Target, a DUF493 domain-containing protein from Flavobacteriaceae bacterium: MSNNTADEFYEKLKKQLDELNVWPSIYPFKFILPNDVEKHEQLKNCFHDLDAKIAVKTSKTKKYFSFTILVEMPNADAIIDKYKEVTKIDGIISL

Starting binder: QEADAAEAILARARIIIRLQLKSNRKYQRKFLIEWLRDVEEDDDDDDDDDDDEEDRMLLAIVKELLASED

In silico complex, binder last:
């Protein structure tokens, strides 16, 4: 929709994903959220239909939760769509 | 090589973290800084297993990008 920065970053991401992966493949999403159960559930719901394997680690202070989500993804566009969906969760860090 | 899997994770992380910092969201930079500090204080290395290596490399990228954000 625009020449905005987000589209440029997603285009670069798609190129790298296609260069470094063969599809379909297991993709290891990694996200950081604060200690907020509602946001944790929002994140899990984004992957509800994808038969994802979710691993969670907590910081010693319990302030932050690290989510590693292993999901078989069919292509780079599907991965990018998931990042766009997840970024709507306020306070999420995508890695 | 085995480094190819780690390279892919690091390469995507550089792009995704830069996007979040460029979004100019009021709290995104603050969340990254606070999380980074929390993880560094939680530097429990007595357990020294393989998962820490990837996490260390990701933390290094976050530090690098926060320092060079413009």

All structures and binding changes here are computed, not measured, and reflect how a model judges each variant's interface.

## Positions 8, 34 and 35

Q: What happens when the binder takes A to V at position 8, E to Y at position 34 and W to L at position 35?

A: The mutant ranks far lower than the starting design, which remains the incumbent. Originally, binder A8 touches target L20, E34 hydrogen-bonds to target Y64, and W35 rests against target I32, Y64, I93 and L95. The mutant cannot be placed reliably. Leucine may be too small for that hydrophobic patch, but the mutations are not tested separately.

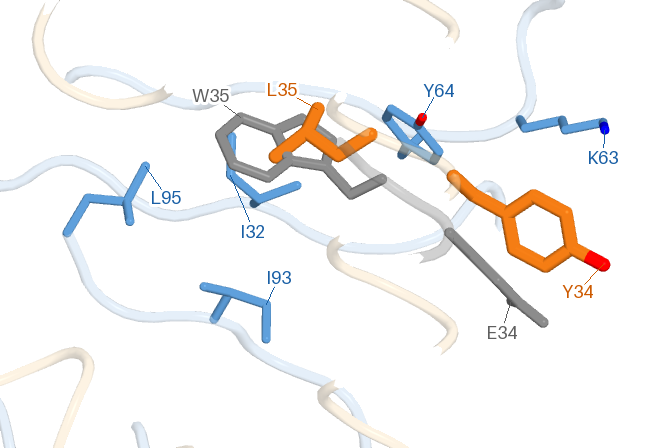
W to L at position 35 and E to Y at position 34 near target I32, Y64, I93 and L95, with old side chains gray, new ones orange and target residues blue. In every panel, a dashed line is a polar contact in that particular model; the text follows the consensus of the predictions, so the two can differ.

## Positions 8, 19 and 38

Q: How about A to Q at position 8, L to F at position 19 and D to P at position 38?

A: This combination is predicted to be damaging. Binder Q8 trades target L20 for P28, and F19 keeps target A6 and F9 while exchanging Y10 for T5. Binder P38 loses aspartate's hydrogen bonds to target S59 and T61. Proline also strains helices, making it a plausible but unproven culprit.

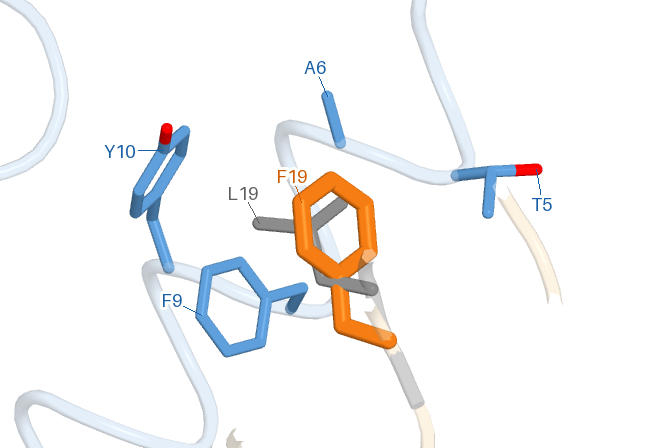
L to F at position 19, with target T5, A6, F9 and Y10.

## Position 45

Q: Does D to K at position 45 matter?

A: The mutation is predicted to be tolerated, and the incumbent stays. Neither side chain makes lasting target contact from this binder loop, which probably explains the indifference to charge.

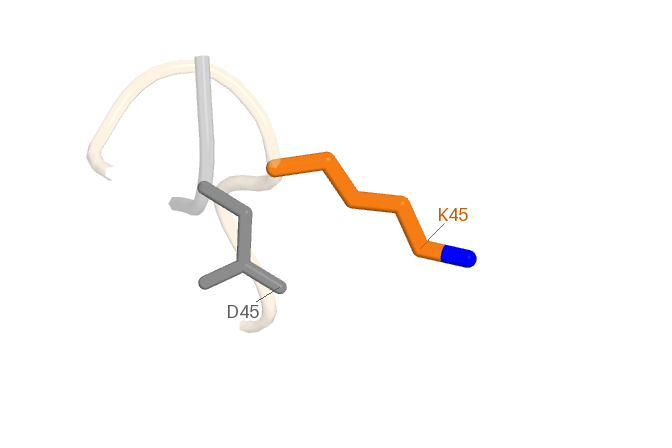
D to K at position 45, with no target residue close enough to draw.

## Positions 12, 19 and 35

Q: What follows from R to T at position 12, L to G at position 19 and W to Q at position 35?

A: The design ranks far lower, with no dependable binding arrangement. In the incumbent, binder R12 hydrogen-bonds to target Y27 and the backbone of P28 and L95, while binder L19 covers target A6, F9 and Y10. Shortening both, and making binder W35 smaller and polar, probably removes too much support at once.

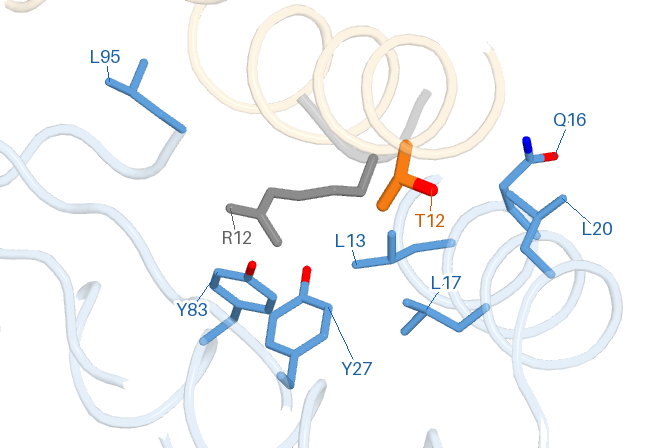
R to T at position 12, with target residues including Y27, Y83 and L95.

## Positions 11, 18 and 32

Q: How does the binder fare with A to K at position 11, R to K at position 18 and L to D at position 32?

A: The set is predicted to be severely damaging, and the model finds no convincing placement. The original residues touch target Q16, F9 and I93, respectively. A charged aspartate beside greasy I93 could be costly, though its effect is not isolated.

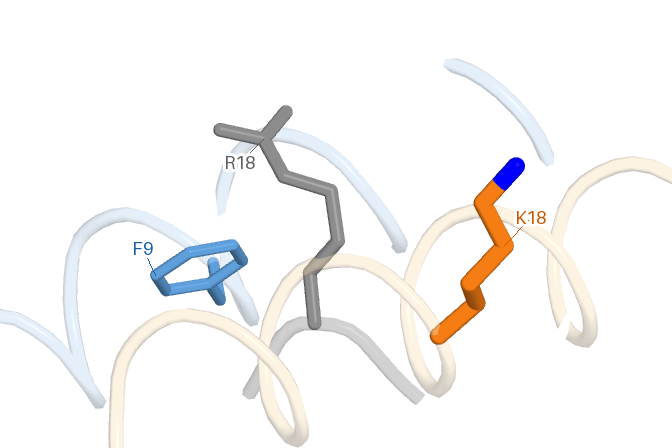
R to K at position 18 near target F9, with the mutant overlaid on the incumbent's pose.

## Positions 2, 8 and 55

Q: What comes of E to K at position 2, A to M at position 8 and D to W at position 55?

A: The mutant ranks higher and becomes the incumbent, carrying all three mutations forward. Binder position 2 stays off the target, while M8 leaves target L20 for N21, Y27 and P28. Binder W55 gives up aspartate's salt bridge to target K30, but lies against K30, I32, S66 and L95 and hydrogen-bonds to T68. Broader coverage by either large side chain may explain the gain.

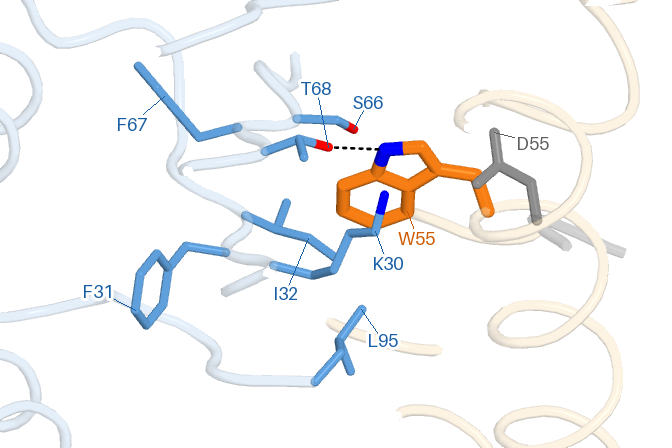
D to W at position 55, with target K30, I32, S66, T68 and L95.

## Position 23

Q: What does S to A at position 23 do?

A: The ranking hardly moves, so the mutation is not kept. This binder loop position has no steady target partner before or after, suggesting that its hydroxyl contributes little.

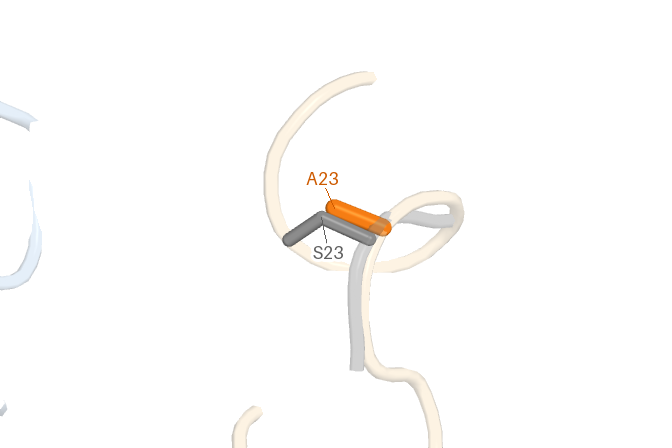
S to A at position 23, with no target residue in drawing range.

## Position 13

Q: And A to M at position 13?

A: It ranks lower, although neither side chain holds a target contact. Nearby, binder M8 loses target Y27, I9 loses target P28, and R12 loses its hydrogen bond to that proline's backbone. The extra bulk may shift the binder's first helix.

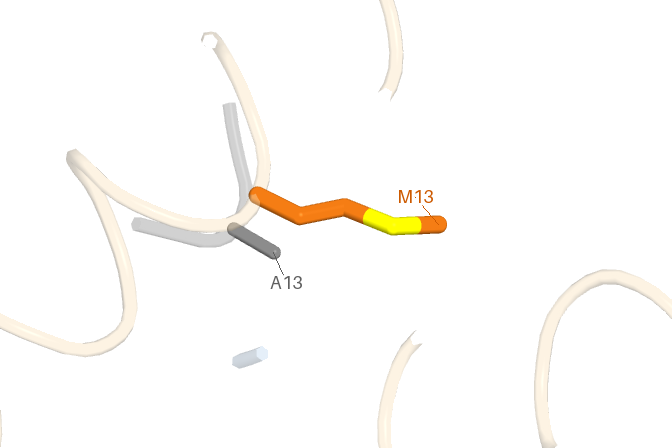
A to M at position 13, with no target residue near enough to show.

## Positions 13, 23 and 48

Q: What if A to M at position 13 comes with S to A at position 23 and D to T at position 48?

A: Together they are predicted to be damaging. None of these sites engages the target, yet binder M8 and I9 again lose target Y27 and P28, respectively. M13 is the likeliest cause, since it lowers the ranking alone and A23 does not.

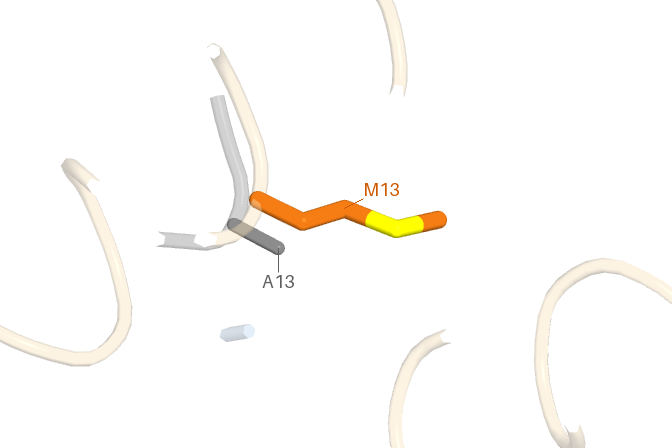
A to M at position 13 in the combined mutant, with no target residue close enough to draw.

## Position 19

Q: What is the effect of L to W at position 19?

A: The mutant ranks about level with the incumbent, which keeps leucine. Binder W19 still touches target A6 and F9 but loses Y10. This patch on the target's helix seems to accept a bigger hydrophobic group without rewarding it.

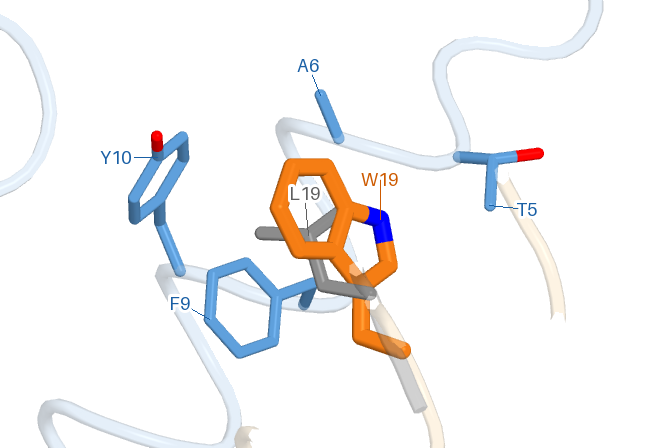
L to W at position 19, with target T5, A6, F9 and Y10.

## Arginine at 31

Q: How does F to R at position 31 compare?

A: It is predicted to be tolerated, but is not adopted. Binder F31 contacts target I32, P34, Y64 and I93. Arginine keeps only I93 of these, while touching target G91 and hydrogen-bonding to its backbone, which may offset the lost packing.

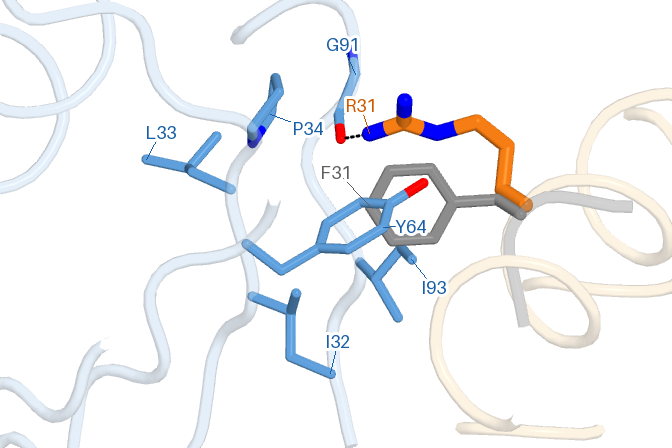
F to R at position 31, with target I32, P34, Y64, G91 and I93.

## Position 55

Q: What happens with W to Y at position 55?

A: The ranking falls. Tyrosine keeps none of tryptophan's target contacts, and binder D51 also loses its salt bridge to target K30 and hydrogen bond to T68. This isolates W55 as valuable, probably because its larger ring system spans the target's strands.

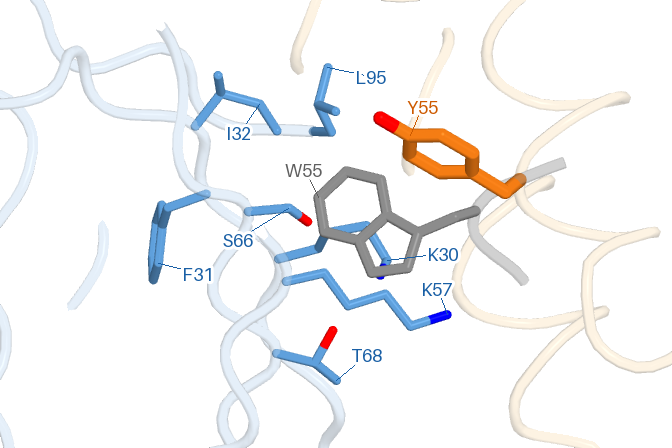
W to Y at position 55, with target K30, I32, S66, T68 and L95.

## Tryptophan at 31

Q: What about F to W at position 31?

A: This mutant ranks lower. Binder W31 retains target P34 and I93 and adds G91, but loses I32 and Y64. Arginine gives up that packing too, so the difference may be that tryptophan forms no compensating backbone hydrogen bond.

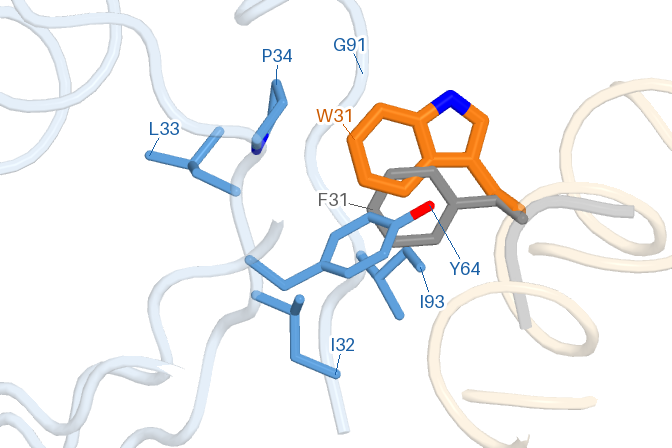
F to W at position 31, with target I32, P34, Y64, G91 and I93.

## Positions 11, 12 and 38

Q: Where do A to L at position 11, R to Q at position 12 and D to Y at position 38 leave the design?

A: It ranks far lower. Binder L11, like alanine, only grazes the target. Binder Q12 touches target L13, L17 and Y27 but forms none of arginine's hydrogen bonds. Binder Y38 keeps the bond to target T61 and loses the one to S59. The lost polar contacts probably matter, though their shares are unknown.

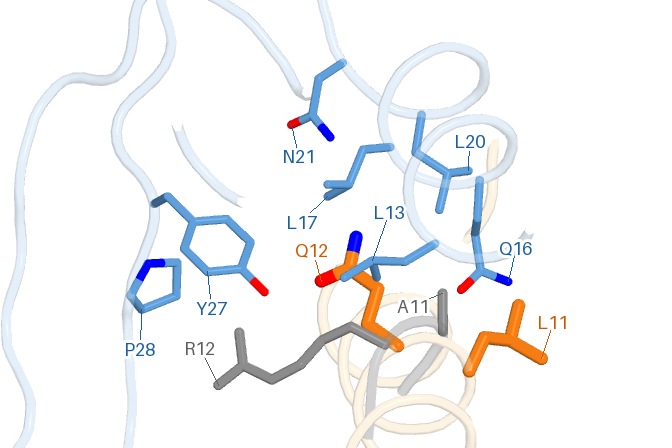
R to Q at position 12 and A to L at position 11, with target L13, Q16, L17, Y27 and P28.

## Position 28

Q: What does Q to R at position 28 bring?

A: The mutation is predicted to be advantageous and joins the incumbent. Binder Q28 only brushes target I93, whereas arginine settles against it, perhaps using its longer hydrocarbon stem. Farther away, binder A3 gains a backbone hydrogen bond to target N21 and E7 reaches target L20, so the benefit may be partly indirect.

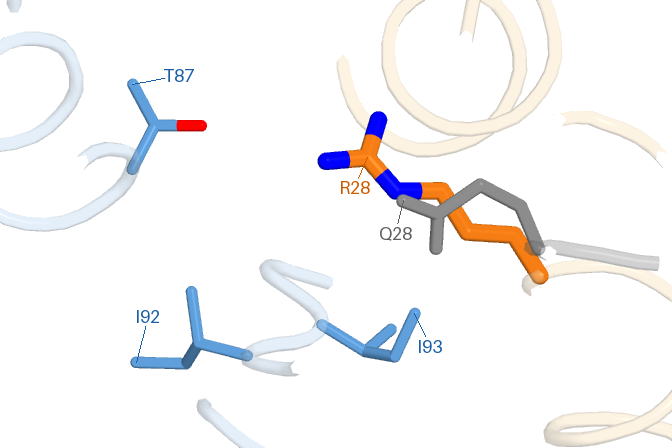
Q to R at position 28, with target T87, I92 and I93.

## Position 38

Q: How does D to R at position 38 turn out?

A: It is predicted to be severely damaging. Binder R38 loses the hydrogen bonds to target S59 and T61 and brings positive charge close to target K63. The proline and tyrosine mutants also rank lower, albeit with other mutations, suggesting that this lysine-rich loop prefers a short, acidic partner.

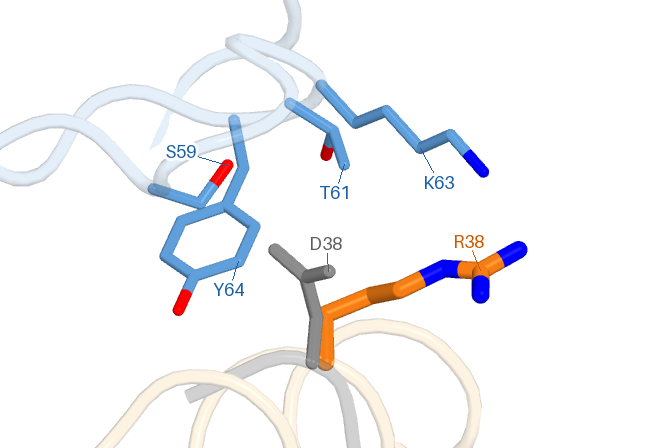
D to R at position 38, with target S59, T61, K63 and Y64.

## Position 39

Q: What results from V to I at position 39?

A: The mutant ranks lower and is dropped. Valine makes no steady target contact, and isoleucine just skims target S59. Binder E34 loses its hydrogen bond to target Y64, but the local contacts do not clearly explain the decline.

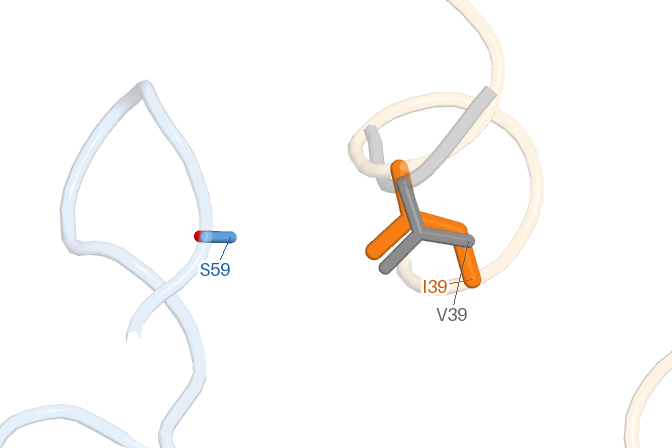
V to I at position 39, with target S59.

## What the predictions favor

The best design ranks far higher than the start and has a confidently predicted interface. It carries E to K at position 2, A to M at position 8, Q to R at position 28 and D to W at position 55.

Final binder: QKADAAEMILARARIIIRLQLKSNRKYRRKFLIEWLRDVEEDDDDDDDDDDDEEWRMLLAIVKELLASED

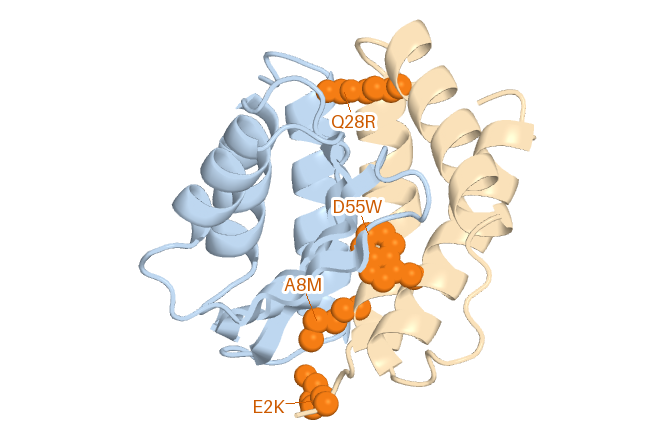
The final complex, with the target pale blue, the binder pale orange and side chains that differ from the start as orange spheres.

The clearest preferences, each tested singly, are tryptophan at binder position 55 across target K30, I32 and L95, aspartate at 38 bonding to target S59 and T61, and arginine at 28 against target I93.

The models also favor hydrophobic cover from binder W35 over target I32 and Y64, and M8 over target Y27 and P28, with R12 hydrogen-bonding to target Y27, Y83 and nearby backbone. These positions change only in combined mutants, so their individual worth is less certain. Binder position 19 accepts leucine or tryptophan against target F9, and position 31 accepts phenylalanine or arginine beside target I93.

The predictions argue against positive charge at binder position 38, tyrosine at 55 and tryptophan at 31. They also discourage extra bulk at 13 and 39, even though the original side chains there make no steady contact with the target.